The target was an ankyrin repeat domain-containing protein from Streptomycetaceae.

Target sequence: MTMADALKRENPWTPAHQAVELSEHATLTRVLDEGADADEVCCRMNLLMHAIDTEVDVANQSGEPIDSALTAVLLAYGADPHLAVNGETAYDWASELRHDMAIRLMDRFSTRQAKLKARFRSIRRR

Starting antibody Fv, numbered sequentially along each chain: VH: QVQLVQSGAEVKKPGASVKVSCKASGYTFTDYTLNWVRQAPGQGLEWMGEIYPGNGRTYYDEKFQGRVTMTRDTSISTAYMELSRLRSDDTAVYYCARAEEGPRGDLGYWGQGTTVTVSS VL: DIQMTQSPSFLSASVGDRVTITCRASQSISTSLAWYQQKPEKAPKRLIYKANTLESGVPSRFSGSGSGTEFTLTISSLQPEDFATYYCQQGRWVSFTFGQGTKLEIK

Backbone model:
């Protein structure tokens, strides 16, 4: 493939999705700090789905335990684990790919958010 | 009950353009990727590209890059595929299809197809 | 960039036969493979997704297996309505790729 041919091909990844694909944690954080949508959809997945897929793929290739750093960063930036793309969520992908730590992290963020919302509603009524 | 209803058959001359529509119903249009797949007479299925109606992002197969444009109008839940600089070997049935399940997806619901004939 | 190769391209069989169609990917696609049935002048219909998950309403005589690079579709007891063309499709990569098809004809 020549340079001219490479320049004609449309890159499918947004900057955030590319950082996830390449497992570039610092780049992902910087792009999110610059205002990228933590729930951005590209190429049939949101960022959480992409992170889960990449972490499992890297672990399978290396034989090491599945890392969860990309998933944790996205959750810390407010990514919604219940957001569906094409009828599936990050939970569905993590379950199917057996990424147990991702499920645990998504549960912890979801449970904390629900508890805080319930406490806020109770205070307002009083 | 997901439905994808496409526009009617087209006859075109070489060098012209064609625009096929795909009206979606029975689901939240902005939540599912729509794909375009074509099939020349007696041939197999050929993926052309996709659009995510939620943000309008597209990705085209290399073979069609520069000739295809995929768009959508979310107010009427309709996707469009336009193919320009038509040649006789663009004669085919053109399908829209919705991604459904699995990591990175597959095509669970299909439109009825639109026959495009390109002849002199 | 993933090439999908189906075999055989044509298959002649009788009602009641057990039929097996294979699909090979040029690189691992894990379980991201679907099987479609297409009858003349009709749109393809998804039979199987995720390599082995049967679509709702598809008869249990259809089954799929495989992971990685080699996949099979099996029809355990062929029925008259099963004579059609079958396609595999990979969904692991951004560009979808279909196999070239297997035409299943009555003997």
């Amino acid at each position: 493939m020549t340079m001219a041919d490479a320049l004609k091909r449309e890159n499918p990844w947004t900057p955030a999705h590319q950082a996830v694909e390449l497992s570039e944690h610092a780049t992902l954080t910087r792009v999110l700090d610059e205002g990228a949508d933590a729930d951005e959809v590209c190429c049939r997945m949101n960022l959480l789905m992409h992170a889960i897929d990449t972490e499992v793929d890297v672990a399978n290739q290396s034989g090491e335990p599945i890392d969860s750093a990309l998933t944790a960063v996205l959750l810390a930036y407010g990514a919604d684990p219940h957001l569906a793309v094409n009828g599936e969520t990050a939970y569905d992908w993590a379950s199917e790919l057996r990424h147990d730590m991702a499920i645990r992290l998504m549960d912890r963020f979801s449970t904390r958010q629900a508890k805080l919302k319930a406490r806020f509603r109770s205070i307002r009524r009083r | 009950q997901v439905q994808l209803v496409q526009s009617g058959a087209e006859v075109k001359k070489p060098g012209a353009s064609v625009k096929v529509s795909c009206k979606a119903s029975g689901y939240t249009f902005t939540d599912y990727t729509l794909n375009w797949v074509r099939q020349a007479p007696g041939q197999g299925l050929e993926w052309m590209g996709e659009i995510y109606p939620g943000n309008g992002r597209t990705y085209y197969d290399e073979k069609f890059q520069g000739r295809v444009t995929m768009t959508r109008d979310t107010s009427i839940s309709t996707a469009y595929m336009e193919l320009s600089r038509l040649r006789s070997d663009d004669t085919a049935v053109y399908y829209c299809a919705r991604a459904e399940e699995g990591p990175r997806g597959d095509l669970g619901y299909w439109g009825q197809g639109t026959t495009v004939t390109v002849s002199s | 960039d993933i090439q999908m190769t189906q075999s055989p391209s044509f298959l002649s069989a009788s009602v009641g036969d057990r039929v097996t169609i294979t699909c090979r990917a040029s690189q691992s696609i894990s379980t991201s493979l679907a099987w479609y049935q297409q009858k003349p002048e009709k749109a393809p219909k998804r039979l199987i997704y995720k390599a082995n998950t049967l679509e709702s309403g598809v008869p249990s005589r259809f089954s799929g297996s495989g992971s990685g690079t080699e996949f099979t579709l099996t029809i355990s007891s062929l029925q008259p309505e099963d004579f059609a063309t079958y396609y595999c499709q990979q969904g692991r990569w951004v560009s979808f790729t279909f196999g070239q098809g297997t035409k299943l004809e009555i003997k």

All structures and changes in binding were predicted by computation, and none was checked by experiment.

Light Arg92Lys + Trp93Ser was predicted to strengthen binding relative to the starting design, and this variant became the parent. Lys92 kept the salt bridges to target Asp53 and Asp57, and Ser93 kept the backbone hydrogen bond to target Arg44. These unchanged contacts did not explain the gain, and neither mutation was tested alone.

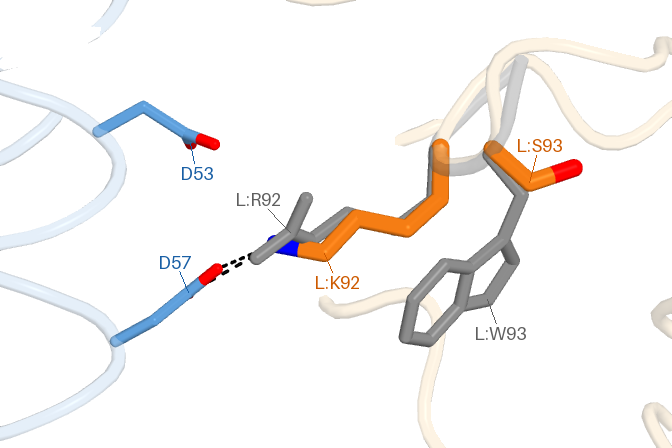
Light Arg92Lys + Trp93Ser beside target Asp53 and Asp57, with old side chains gray, new ones orange and target residues blue. Only one of the repeated predictions is pictured each time, with dashes for its possible hydrogen bonds; the text counts only contacts that most of the models share.

Heavy Leu34Ile left predicted affinity about the same and was not retained. Neither side chain at this CDR-H1 position made a consistent contact with the target, although heavy Arg104 gained packing against target Met45.

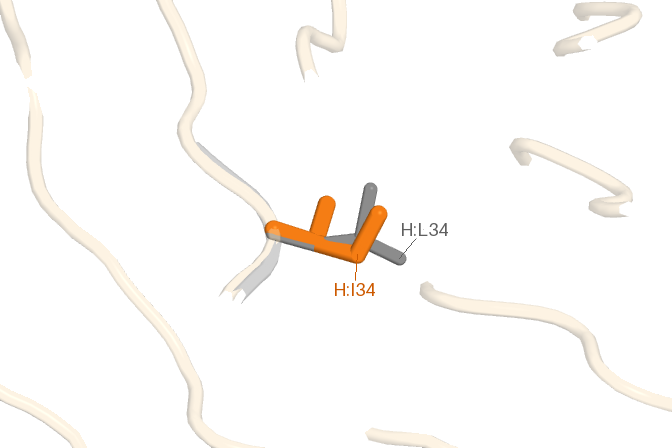
Heavy Leu34Ile, with no target residue near enough to be drawn.

With heavy Glu101Thr, predicted affinity was higher, and the mutation was carried forward. In CDR-H3, Glu101 had lain against target Gly87 and Glu88. The neutral threonine still touched Glu88, probably without the repulsion between two carboxylates. Heavy Pro103 and Arg104 also gained contacts with target Leu97 and Met45, respectively.

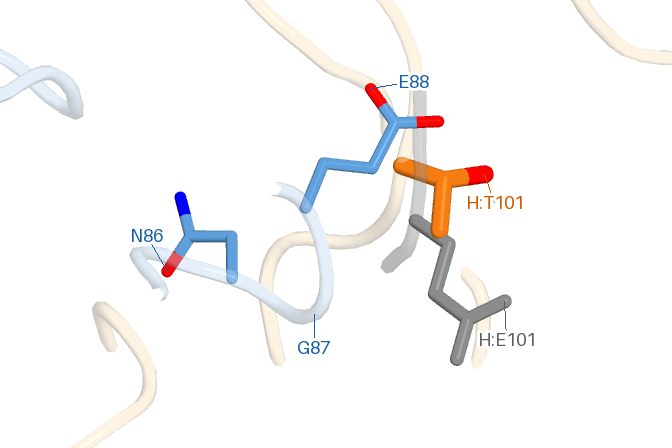
Heavy Glu101Thr with target Asn86, Gly87 and Glu88.

Heavy Thr33Tyr + Tyr52Ile was predicted to weaken binding greatly and was discarded. In the parent, Thr33 packed against target Arg44 and hydrogen-bonded to Asn86, while Tyr52 rested on target Val41. The variant could not be placed reliably on the target, so crowding by Tyr33 and loss of the ring at position 52 remained only possible causes.

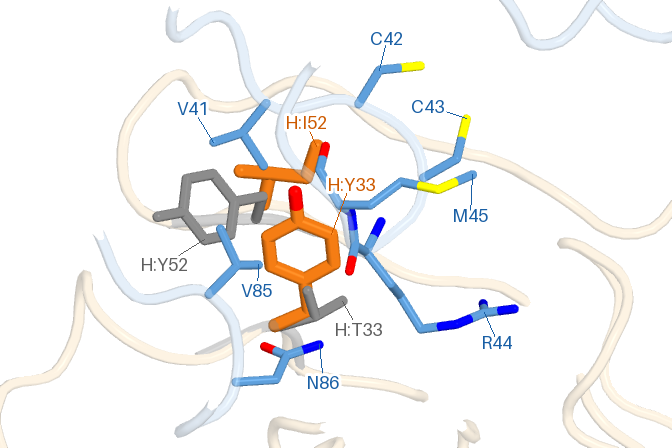
Heavy Thr33Tyr + Tyr52Ile laid onto the parent's pose, with target Val41 to Met45, Val85 and Asn86.

Heavy Gly102Glu + light Ser93Asn had lower predicted affinity, and the parent was kept. Heavy Gly102 had formed a backbone hydrogen bond to target Glu88, whereas Glu102 only grazed target Glu88 and Trp93. Light Asn93 preserved the backbone bond to target Arg44, but light Lys50 and Lys92 lost their respective salt bridges to target Glu88 and Asp53. An added carboxylate may have suited this acidic surface poorly.

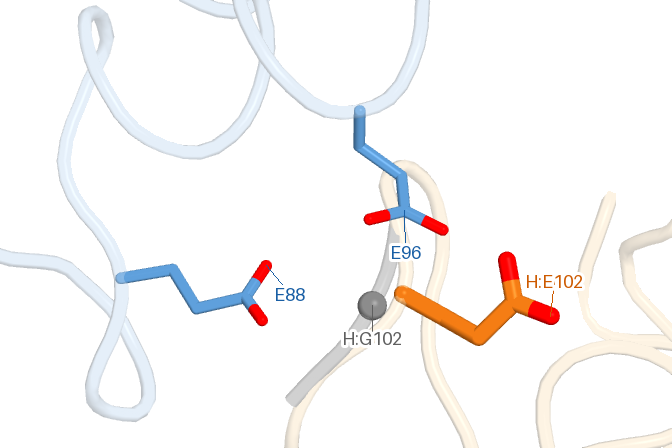
Heavy Gly102Glu with target Glu88 and Glu96.

For heavy Arg57Glu + Ala99Pro, predicted affinity was much lower, and neither mutation was retained. Arg57 in CDR-H2 had packed against target Thr14 and Cys42, but Glu57 made only marginal contact with target Lys8. Pro99 pressed more closely on target Asn86, while heavy Gly102 lost its bond to target Glu88 and heavy Thr33 its packing on target Arg44. The charge reversal, a proline-constrained CDR-H3, or both could have been responsible.

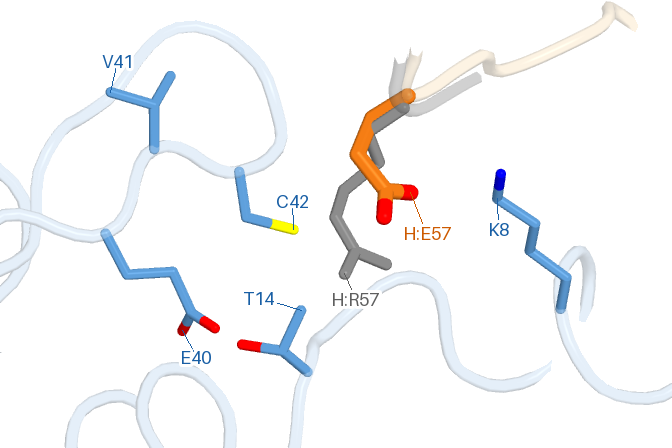
Heavy Arg57Glu with target Lys8, Thr14 and Glu40 to Cys42.

Heavy Arg57Ile + light Lys50Tyr was predicted to weaken binding and was set aside. Ile57 merely brushed target Thr14, Glu40 and Val41. Light Tyr50 replaced the lysine's salt bridges to target Glu88 and Glu96 with hydrogen bonds, and light Lys92 lost its bridge to target Asp53. Looser packing and reduced charge pairing were both plausible causes.

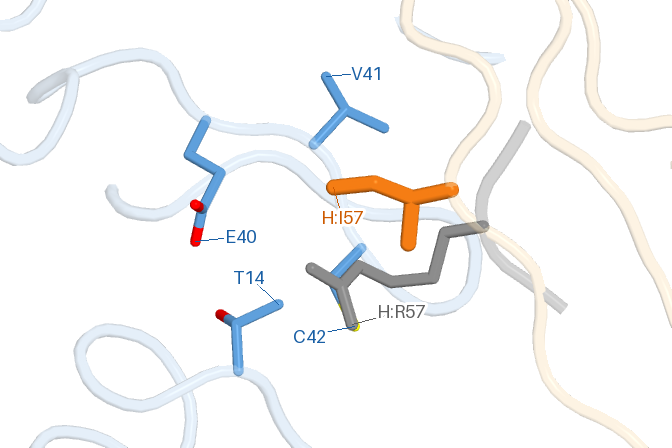
Heavy Arg57Ile with target Thr14 and Glu40 to Cys42.

Heavy Tyr52Ile + Pro103Leu gave far lower predicted affinity, leaving the parent in place. Leu103 contacted target Trp93, Glu96 and Leu97, as proline had. Ile52, however, scarcely reached target Val41, and its neighbours heavy Asn55 and Arg57 lost contacts with target Val41 and Cys42, respectively. This suggested that the tyrosine ring helped seat CDR-H2, although its effect was not isolated.

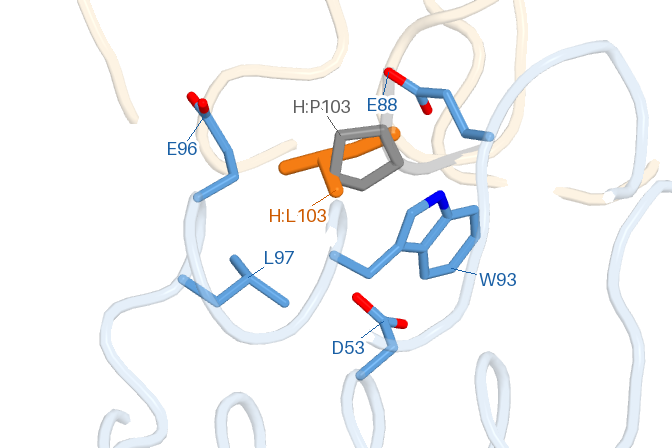
Heavy Pro103Leu with target Asp53, Glu88, Trp93, Glu96 and Leu97.

Heavy Tyr52Asp + Ala99Leu was predicted to weaken binding sharply and was dropped. The short, charged Asp52 hardly touched target Val41, and heavy Asn55 and Arg57 lost the same contacts as in the preceding variant. Leu99 gained packing against target Arg44 and Asn86, but heavy Thr33 no longer packed against that arginine. The pattern was again consistent with a need for the ring at position 52.

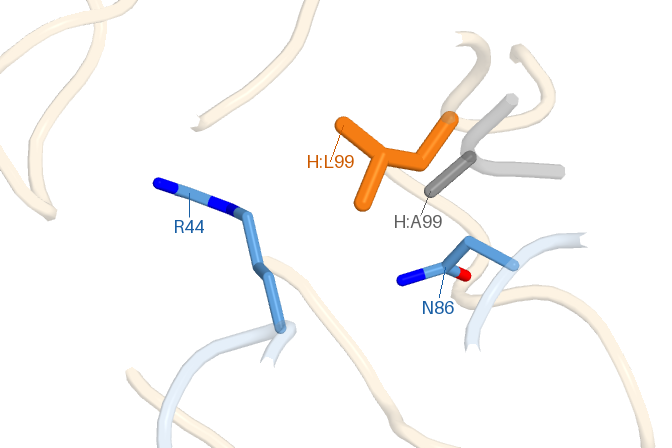
Heavy Ala99Leu with target Arg44 and Asn86.

With heavy Thr33Asn, predicted affinity was essentially unchanged, so threonine stayed. Asn33 reproduced the packing on target Arg44 and the hydrogen bonds to target Asn86, against which it also packed. Either small polar side chain appeared to serve here.

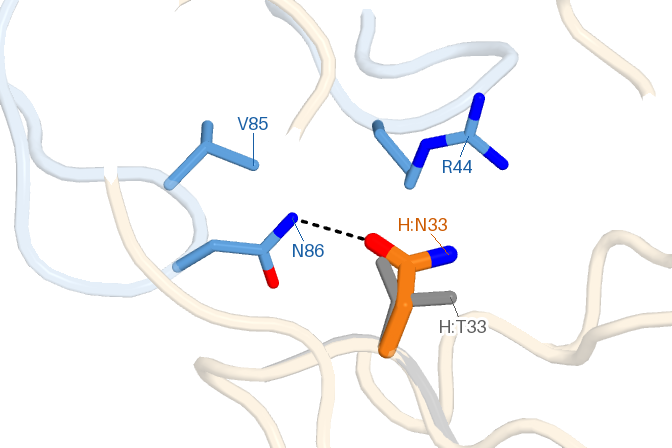
Heavy Thr33Asn with target Arg44, Val85 and Asn86.

Heavy Pro103Met + light Phe96Val had higher predicted affinity and became the parent. Pro103 had lain against target Trp93, Glu96 and Leu97; Met103 instead reached target Met45, Asp53 and Trp93 and made a backbone hydrogen bond to Arg44. Heavy Thr101 and Gly102 gained main-chain bonds with target Asn86, while Gly102 lost its bond to target Glu88 and heavy Arg104 gave up contacts with target Arg44 and Met45. Light Val96 retained little of the phenylalanine's packing on target Arg44. Removing the rigid proline and the bulky ring may together have let CDR-H3 settle differently.

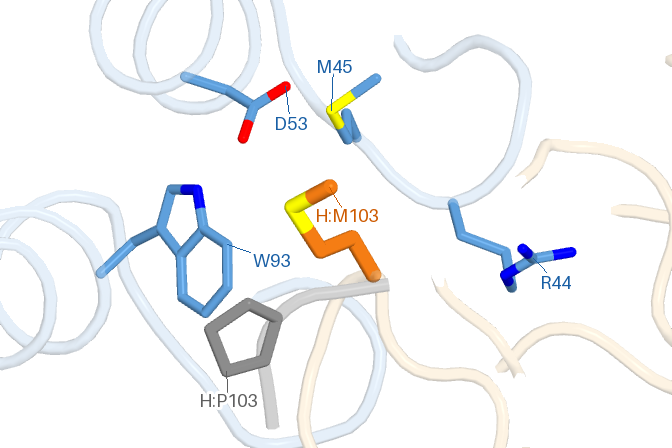
Heavy Pro103Met, with the previous binder laid onto the new pose, beside target Arg44, Met45, Asp53 and Trp93.

Heavy Tyr32Ser was predicted to weaken binding severely and was not kept. The CDR-H1 tyrosine had covered target Asn86 and Gly87, whereas serine only skimmed Asn86. Heavy Gly102 and Met103 also lost their backbone bonds to target Asn86 and Arg44, respectively, suggesting that the ring supported the CDR-H3 arrangement as well.

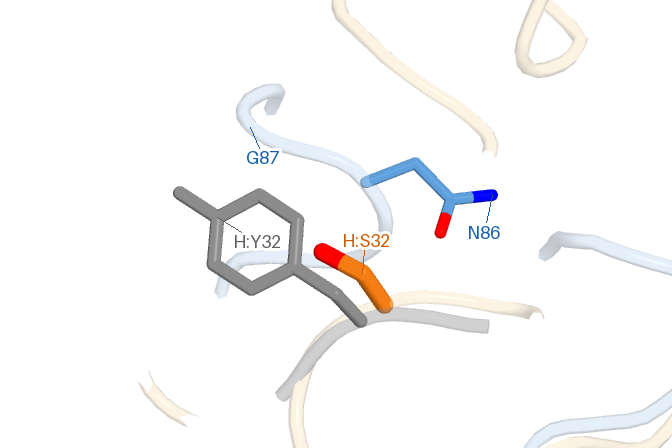
Heavy Tyr32Ser with target Asn86 and Gly87.

Heavy Tyr32Phe made no appreciable difference to predicted affinity, and the parent stood. Phenylalanine preserved the packing against target Asn86 and Gly87. Taken with the serine variant, this implied that the aromatic ring mattered and the hydroxyl was dispensable.

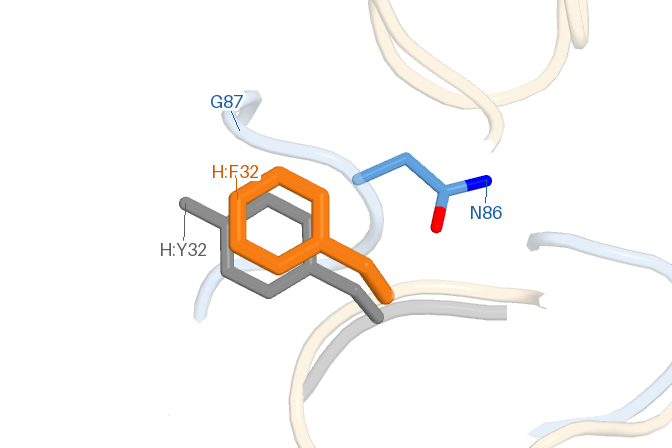
Heavy Tyr32Phe with target Asn86 and Gly87.

Heavy Ala99Ile + Met103Gly roughly matched the parent in predicted affinity and was not adopted. Gly103 lost the methionine's contacts and only grazed target Glu88, while Ile99 packed against target Arg44 and Asn86, where alanine had made little contact. Heavy Thr101 and Gly102 lost their main-chain pairing with target Asn86, but heavy Arg104 gained a salt bridge to target Asp53. The gains and losses may have cancelled.

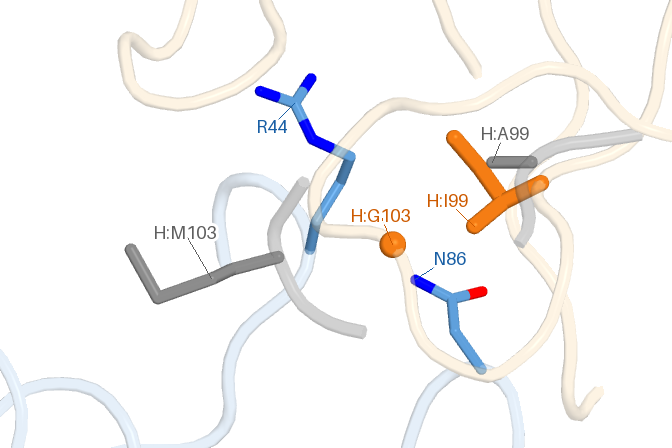
Heavy Ala99Ile + Met103Gly, with the parent laid onto the new pose, beside target Arg44 and Asn86.

For heavy Tyr52Arg + Glu100Ala, predicted affinity was far lower, and the variant was discarded. In the parent, Tyr52 packed against target Val41, while Glu100 lay at the edge of contact with target Asn86. No dependable model of the complex was obtained, so new contacts could not explain the loss, though it agreed with the other variants lacking Tyr52.

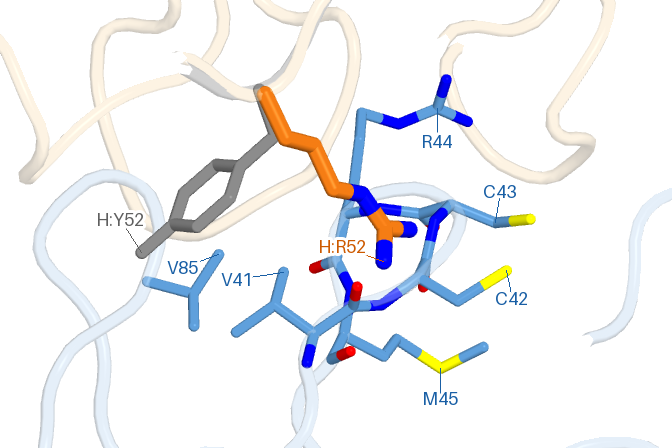
Heavy Tyr52Arg laid onto the parent's pose, with target Val41 to Met45 and Val85.

The best design overall carried heavy Glu101Thr + Pro103Met and light Arg92Lys + Trp93Ser + Phe96Val. Its interface was modelled with confidence, and its predicted affinity was much higher than that of the starting design.

Final sequence: VH: QVQLVQSGAEVKKPGASVKVSCKASGYTFTDYTLNWVRQAPGQGLEWMGEIYPGNGRTYYDEKFQGRVTMTRDTSISTAYMELSRLRSDDTAVYYCARAETGMRGDLGYWGQGTTVTVSS VL: DIQMTQSPSFLSASVGDRVTITCRASQSISTSLAWYQQKPEKAPKRLIYKANTLESGVPSRFSGSGSGTEFTLTISSLQPEDFATYYCQQGKSVSVTFGQGTKLEIK

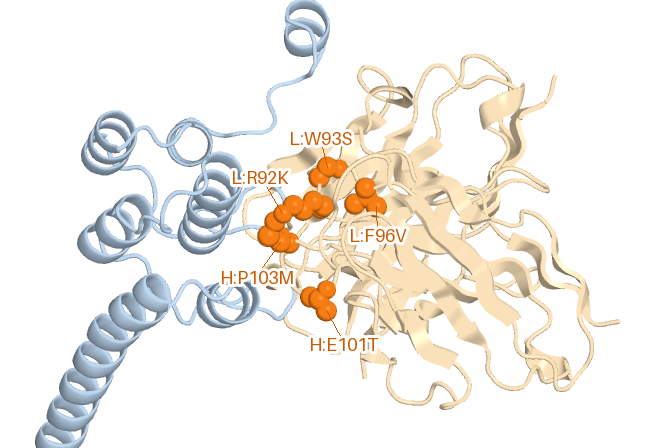
The final complex, with the target pale blue, the binder pale orange and side chains that differ from the start as orange spheres.

Overall, the predictions favored a binder that gripped the target loops around Arg44 and Asn86. This involved an aromatic ring at heavy 32, a small polar residue at heavy 33 and tyrosine at heavy 52. Heavy Glu50 paired with target Arg44, which also bonded to the CDR-L3 backbone, and light Val94 packed against target Pro12, Trp13 and Cys43. The target's acidic patches were met by positive charge, with light Lys92 at Asp53 and Asp57, light Lys50 at Glu88, and heavy Arg104 at Glu88 and Glu96. Neutral residues were preferred at heavy 101 and 102. Heavy Met103 was favored together with light Val96, although heavy Gly103 with Ile99 did about as well.

The predictions argued against carboxylates facing target Glu88 and against removing the ring at heavy 32. Every variant that replaced heavy Tyr52 or Arg57 also had lower predicted affinity, although each carried a second mutation.